# Replacements in a minibinder for the glycine cleavage system H protein

The target is the lipoyl-binding domain of the glycine cleavage system H protein from Dinoroseobacter shibae.

Target sequence: TATIGITKHAAEQLGEVVFIELQPEGETFVKGDEIGVVESVKAASDIFAPVTGEILEANAALVETPAELNEDPEGNSWLYKIK

Starting binder sequence: QLKRKSREEMYEELKKAGAVEPQLIVEDEEYDEYLRRLFRDFEEEYGEYAEIYFDEEEDAWVFYAIKGNKARMVNLRRKEDEEKRRKKNQ

Backbone model:
Amino acid sequence: TATIGITKHAAEQLGEVVFIELQPEGETFVKGDEIGVVESVKAASDIFAPVTGEILEANAALVETPAELNEDPEGNSWLYKIK
Amino acid sequence: QLKRKSREEMYEELKKAGAVEPQLIVEDEEYDEYLRRLFRDFEEEYGEYAEIYFDEEEDAWVFYAIKGNKARMVNLRRKEDEEKRRKKNQ
Repeated sequence: TATIGITKHAAEQLGEVVFIELQPEGETFVKGDEIGVVESVKAASDIFAPVTGEILEANAALVETPAELNEDPEGNSWLYKIK
Repeated sequence: QLKRKSREEMYEELKKAGAVEPQLIVEDEEYDEYLRRLFRDFEEEYGEYAEIYFDEEEDAWVFYAIKGNKARMVNLRRKEDEEKRRKKNQ
């Protein structure tokens, strides 16, 4: 398994995150697919799949409280667990 | 295309493409498999446009490429190294 998130640098560059859209558990994806959206006060950005795989978990808590992505982007604010 | 870009230059290209820089954290036993997959995927799809290197400051492999108006970047980090890095920074 693996964990998909964004880097601390990316979170800092986005600014205040106000909206996150994630794909549901069980969805498969191919490397390079758009698998989510992060919207900040500055802009909306796409999340692209780093590898081909399947979503095991999507971080629903993060979707409910998007600003947490700015607080701990490389730890508790992961986006997906995949295989 | 230009030779190797700085990380800051790569990030600016990602922003222009409307993309965020993903990070992939993997368990030690799966690390070599993911590393090989990313090398293969980037070389097959992007060829000479792919820039692949180990960032010693971040303890992460960087896979970066620009193709047309799209830029793609992946940071691969081992879960064990991520945990050590976090403890160091606390």

All structures and binding outcomes here come from computation, and none has been measured.

## R85V

The R85V replacement, in the binder's third helix, is predicted to be harmless. Arg85 only grazes the target's Glu74, and valine makes no lasting contact. A charge this loosely engaged appears to contribute little. The starting sequence remains the working design.

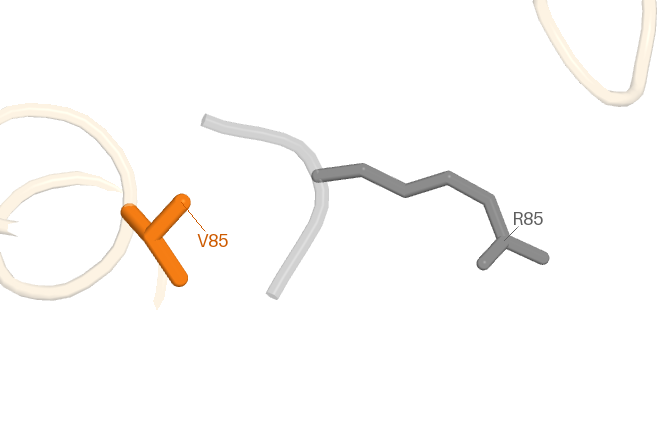
Close-up of R85V with the old binder laid onto the new pose, in a scheme of gray for the old side chain, orange for the new and blue for target residues, though none is near enough to draw here. Throughout, dashed lines are the polar contacts of just the one model drawn; the text goes by what most predictions agree on, which may be fewer bonds.

## R37E

Reversing a charge in the binder's second helix with R37E has a neutral predicted effect. Arg37 hydrogen-bonds to the backbone of the target's Thr52, whereas glutamate rests against the neighboring Val51. Either the new contact offsets the lost bond or neither matters much. Arg37 stays.

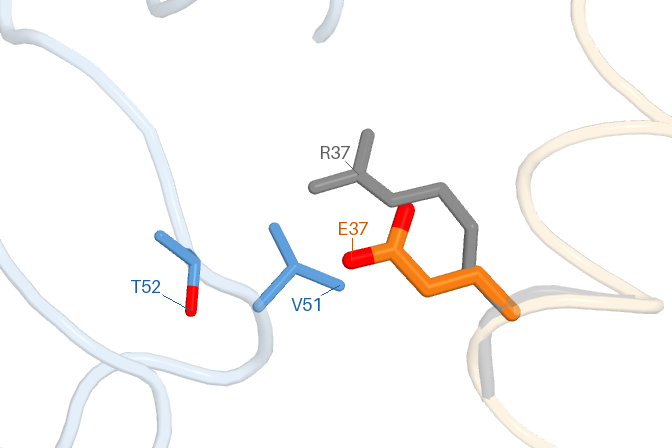
Close-up of R37E with the target's Val51 and Thr52.

## I66K

I66K, in the binder's third strand, is predicted to strengthen binding. Neither isoleucine nor lysine keeps steady contact with the target, so the contacts do not explain the gain. An indirect effect on the binder's own fold is possible. Lys66 enters the working design.

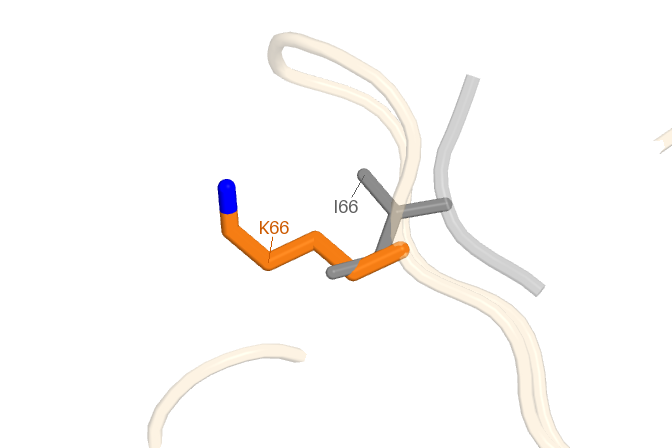
Close-up of I66K, with no target residue near enough to draw.

## I25V

I25V, in the binder's first strand, leaves predicted binding essentially unchanged. Both residues form a backbone hydrogen bond with the target's Thr3, the kind of link that pairs adjacent strands. That bond does not involve the side chain, which probably explains why a methylene group can be spared. The working design keeps Ile25.

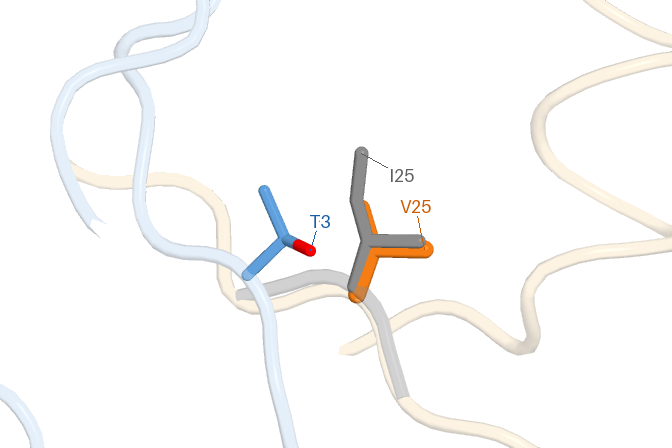
Close-up of I25V with the target's Thr3.

## R77D

R77D, in the binder's fourth strand, is computed to be highly unfavorable. Arg77 forms a salt bridge with the target's Glu74 in the starting complex, although it only brushes that residue in the working design. With aspartate, no reliable binding arrangement emerges, so its contacts cannot be read. Repulsion between the two carboxylates is a plausible cause, as is a disturbance of the binder's strand. Arg77 is retained.

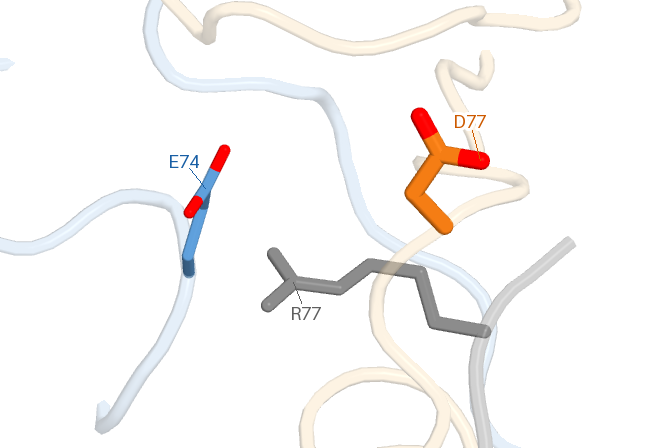
Close-up of R77D and the target's Glu74, with the variant laid onto the earlier design's pose.

## Q23V and E27D

Together, Q23V in the binder's first strand and E27D in the loop after it outperform the working design in silico. Valine preserves the backbone hydrogen bond from Gln23 to the target's Gly5 and still lies against Gly5 and Ile6, but gives up contact with Thr7. At binder position 27, glutamate and aspartate alike just reach the target's Thr1.

Valine's branched side chain favors an extended backbone and may steady the strand pairing. The trial cannot apportion the credit, however, and both replacements are carried forward.

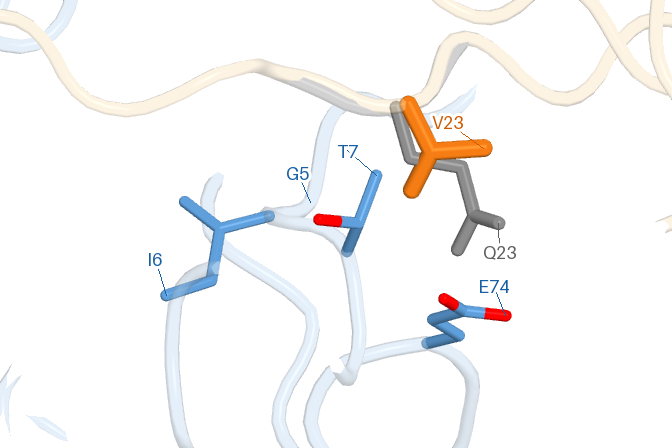
Close-up of Q23V with the target's Gly5, Ile6, Thr7 and Glu74.

## R86S

The model finds R86S, in the binder's third helix, harmless. Serine cannot maintain the salt bridge from Arg86 to the target's Asp72. The binder's Arg85 also loses the bridge it has by now formed with the target's Glu74, while the binder's Glu82 no longer sits near that same negative charge. Relief of repulsion may balance the losses, or these ion pairs may simply be worth little. Arg86 remains.

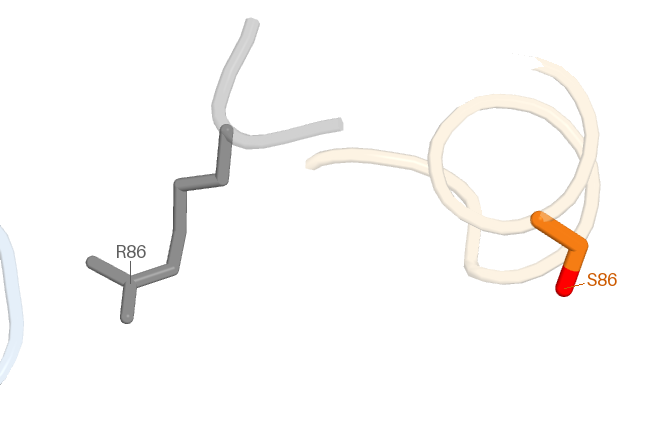
Close-up of R86S with the old binder laid onto the new pose and no target residue within drawing range.

## I25T

Introducing a hydroxyl into the binder's first strand with I25T makes no appreciable predicted difference. The backbone hydrogen bond to the target's Thr3 persists, although the binder's Val23 loses its packing against the target's Gly5. Isoleucine, valine and threonine all branch at the beta carbon and suit strands, so shape may count for more than polarity here. The working design is unchanged.

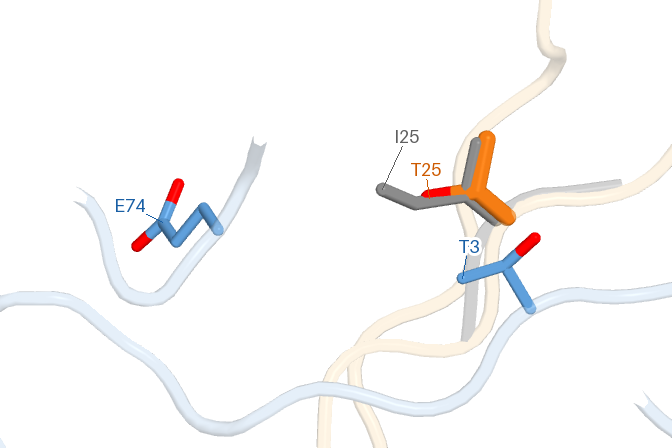
Close-up of I25T with the target's Thr3 and Glu74.

## R85P

R85P, in the binder's third helix, is predicted to weaken binding. The salt bridge from Arg85 to the target's Glu74 disappears, as does the one from the binder's Arg86 to the target's Asp72. The binder's Arg72 leaves the target's Phe48, and the like-charge approach of the binder's Glu82 to Glu74 also ends.

Valine is tolerated at this position, and R86S sheds both bridges without evident cost. The likelier cause is therefore proline itself, which lacks the amide hydrogen a helix needs and may distort it. The replacement is dropped.

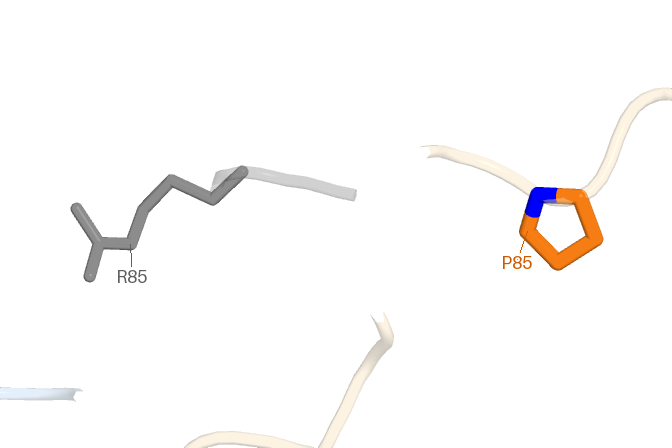
Close-up of R85P, shown with the old binder laid onto the new pose and no target residue close enough to include.

## E58K and V74A

Combining E58K in a binder loop with V74A in the fourth strand has a negative predicted effect. Glu58 has no stable target contact, and lysine only skims the target's Glu74. The binder's Val74 sits against the target's Pro50, a contact that the smaller alanine loses.

The pose also shifts. The binder's Glu21, Pro22 and Asp27 gain contacts with the target's His9, Pro50 and Thr1, respectively. Meanwhile, the binder's Tyr11 and Val26 part from the target's His9 and Ala2, and its Gly18 loses a backbone hydrogen bond to the target's Asp46. Reduced nonpolar packing could be responsible, but neither replacement is tested alone, and neither is kept.

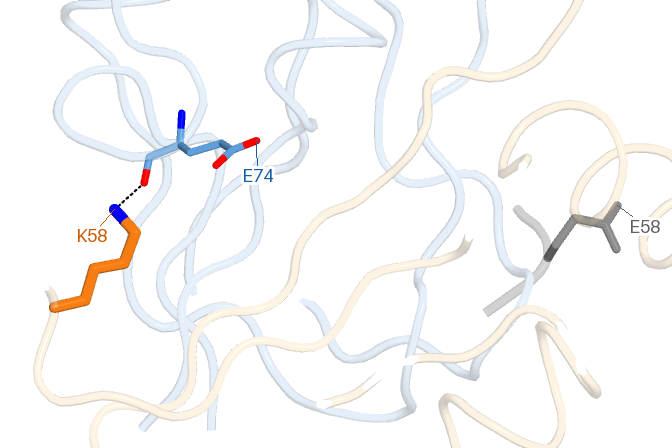
Close-up of E58K and the target's Glu74, with the old binder laid onto the new pose.

## P22I

For P22I, in the binder's first strand, the predicted effect is strongly positive. Pro22 makes only glancing contact with the target's Ile4 through Thr7, Phe48 and Pro50. Isoleucine settles against Ile47 and Pro50, giving these nonpolar residues a hydrophobic partner. It also supplies a backbone amide hydrogen and suits a strand better than proline does.

Farther along, the binder's Asp27 gains hydrogen bonds to the backbone and side chain of the target's Thr1. These changes evidently outweigh some losses: the binder's Val20 gives up its backbone bond to the target's Asp46 and its contact with Ile47, and the binder's Glu21 leaves the target's Ala10. Better packing and a more regular strand probably both contribute. Ile22 joins the working design.

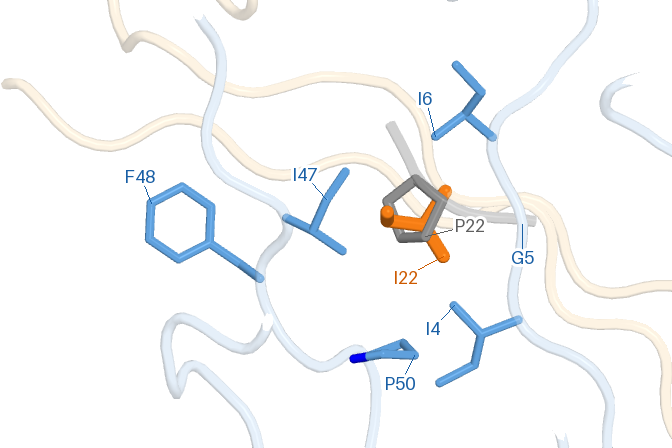
Close-up of P22I with the target's Ile4, Gly5, Ile6, Ile47, Phe48 and Pro50.

## R72Y

R72Y, in the binder's fourth strand, underperforms in silico. Arginine and tyrosine both lie against the target's Phe48, but the binder's Asn75 loses contact with the target's Thr7. An aromatic partner might seem well suited to phenylalanine, yet arginine can also interact favorably with a ring, and its flexibility may let it fit without displacing its neighbors. Arg72 stays.

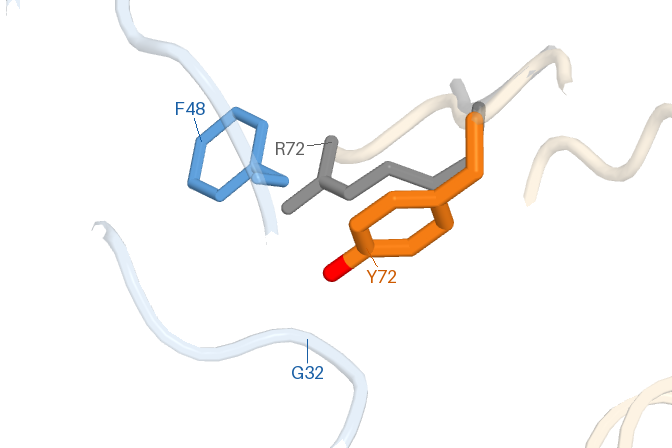
Close-up of R72Y with the target's Gly32 and Phe48.

## D41E and R86Y

Pairing D41E in the binder's second helix with R86Y in the third is predicted to be harmful. Glutamate touches the target's Lys31 much as Asp41 does. Tyrosine loses the salt bridge from Arg86 to the target's Asp72 and finds no steady partner, while the binder's Val20 gains contact with the target's Ile6.

Serine forfeits the same bridge harmlessly, so that loss is an insufficient explanation. Either larger replacement residue might fit poorly in some other way, but the contacts do not settle the matter. Both are discarded.

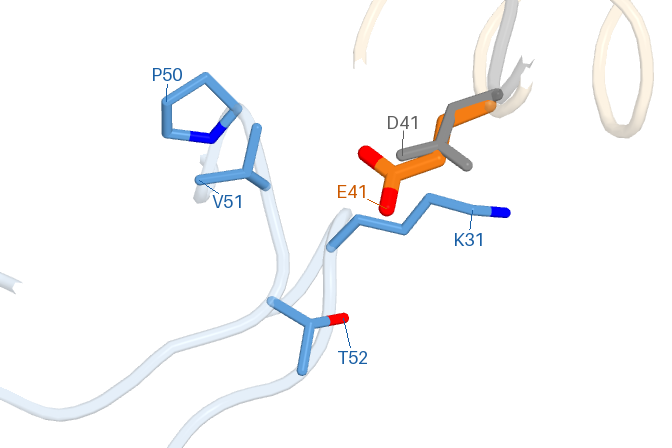
Close-up of D41E with the target's Lys31, Pro50, Val51 and Thr52.

## E30D

Shortening an acidic side chain in the binder's second helix with E30D is computed to be neutral. Aspartate retains the hydrogen bond to the backbone of the target's Thr1, although the binder's Asp27 loses its own side-chain bond to that backbone. Either length of acid seems adequate here, and Glu30 is retained.

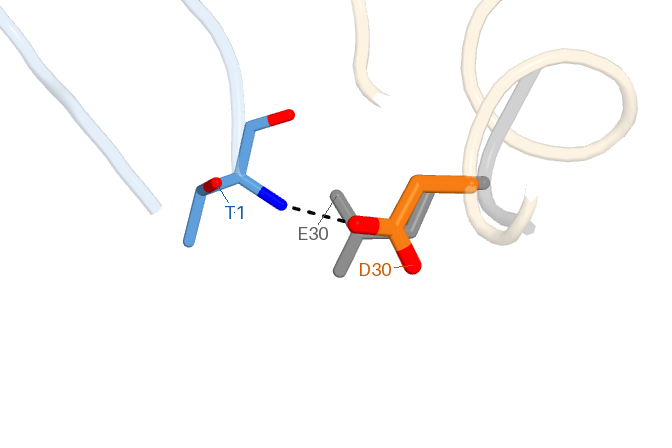
Close-up of E30D with the target's Thr1.

## E21L and R77N

E21L, in the loop before the binder's first strand, and R77N, in the fourth strand, are together predicted to weaken binding severely. In the working design, Glu21 lies against the target's Thr7 and hydrogen-bonds to it through both backbone and side chain, while Arg77 forms a salt bridge with the target's Glu74.

The model cannot place the variant with any certainty. Leucine has no side-chain group for hydrogen bonding, and asparagine has no positive charge. The result echoes R77D and is consistent with a need for Arg77, but Leu21 may share the blame. Neither replacement is adopted.

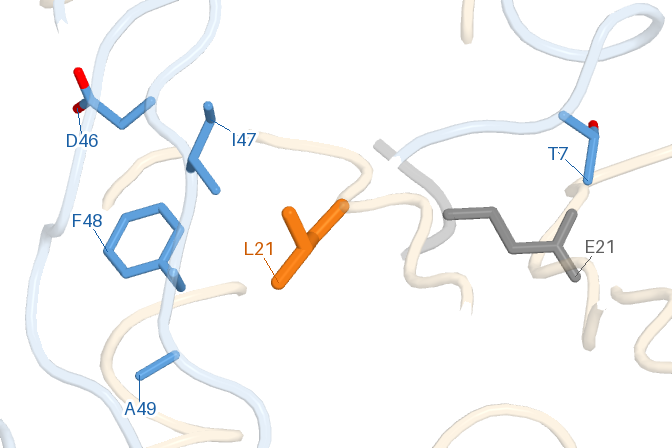
Close-up of E21L with the target's Thr7, Asp46, Ile47, Phe48 and Ala49.

## Y34L

Y34L, in the binder's second helix, is predicted to be harmless. Tyr34 rests against the target's Ala2 and Val51, whereas leucine holds no steady contact. The ring thus appears dispensable, perhaps because the binder's Leu38 also covers Val51. The working design keeps Tyr34.

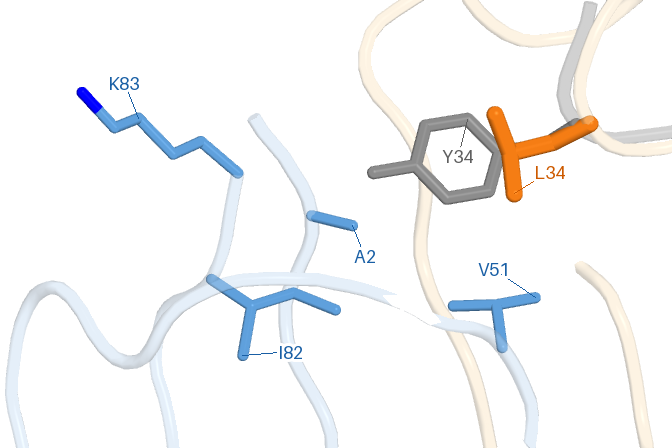
Close-up of Y34L with the target's Ala2, Val51, Ile82 and Lys83.

## V23G

Removing a side chain from the binder's first strand with V23G is computed to be unfavorable. The backbone hydrogen bond to the target's Gly5 survives, but valine's packing against Gly5 and Ile6 is lost. Glycine also makes the chain more flexible, which probably raises the cost of holding it in a strand. Val23 stays.

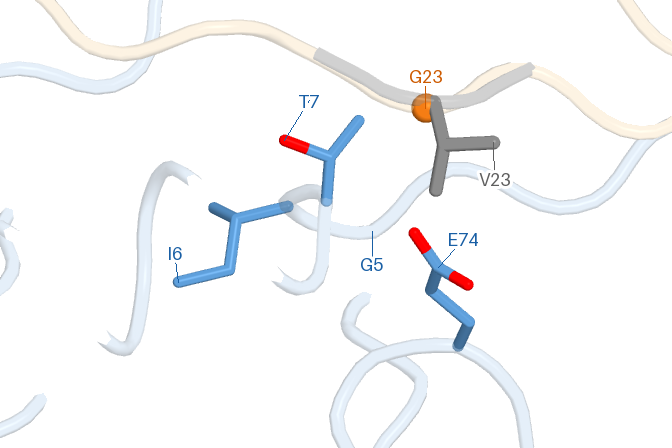
Close-up of V23G with the target's Gly5, Ile6, Thr7 and Glu74.

## The resulting design

The best design overall carries P22I, Q23V, E27D and I66K. It far outperforms the starting binder in silico, and its interface is predicted with confidence.

Final binder sequence: QLKRKSREEMYEELKKAGAVEIVLIVDDEEYDEYLRRLFRDFEEEYGEYAEIYFDEEEDAWVFYAKKGNKARMVNLRRKEDEEKRRKKNQ

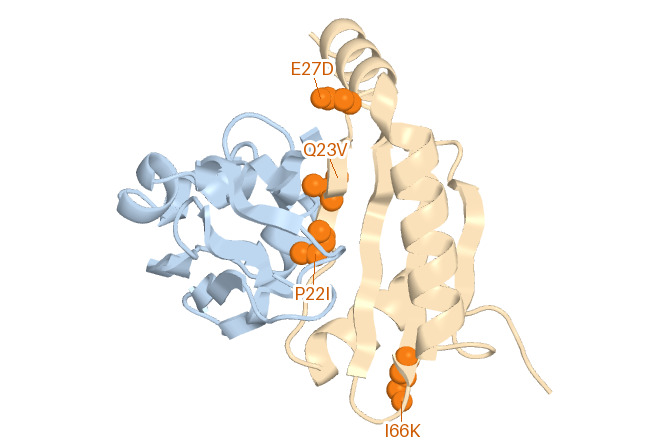
The whole final complex, with the target in pale blue, the binder in pale orange and side chains that differ from the start as orange spheres.

## What this target wants from a binder

The predictions favor a binder strand that pairs with the target from Thr1 to Thr7, through the backbones of binder residues 21, 23, 25 and 27. Position 22 does much better with isoleucine than with proline, apparently by packing against the target's Ile47 and Pro50. Position 23 benefits from a side chain, such as valine, against the target's Gly5 and Ile6. Position 25 accepts each beta-branched residue tried, and acids at 27 and 30 hydrogen-bond to the target's Thr1.

Beside this strand, the predictions favor the binder's Arg77 near the target's Glu74, and its Arg72 against Phe48. The binder's Glu21, at the target's Thr7, and Val74, at Pro50, are prudent to keep, although each is tested only in combination. Lysine is favored at binder position 66 for reasons the contacts do not reveal. The binder's Tyr34, Arg37, Arg85 and Arg86 each tolerate a replacement, so a visible contact is not always an important one.

The modelled results argue against proline at binder positions 22 and 85, glycine at 23, tyrosine at 72 and, above all, aspartate at 77.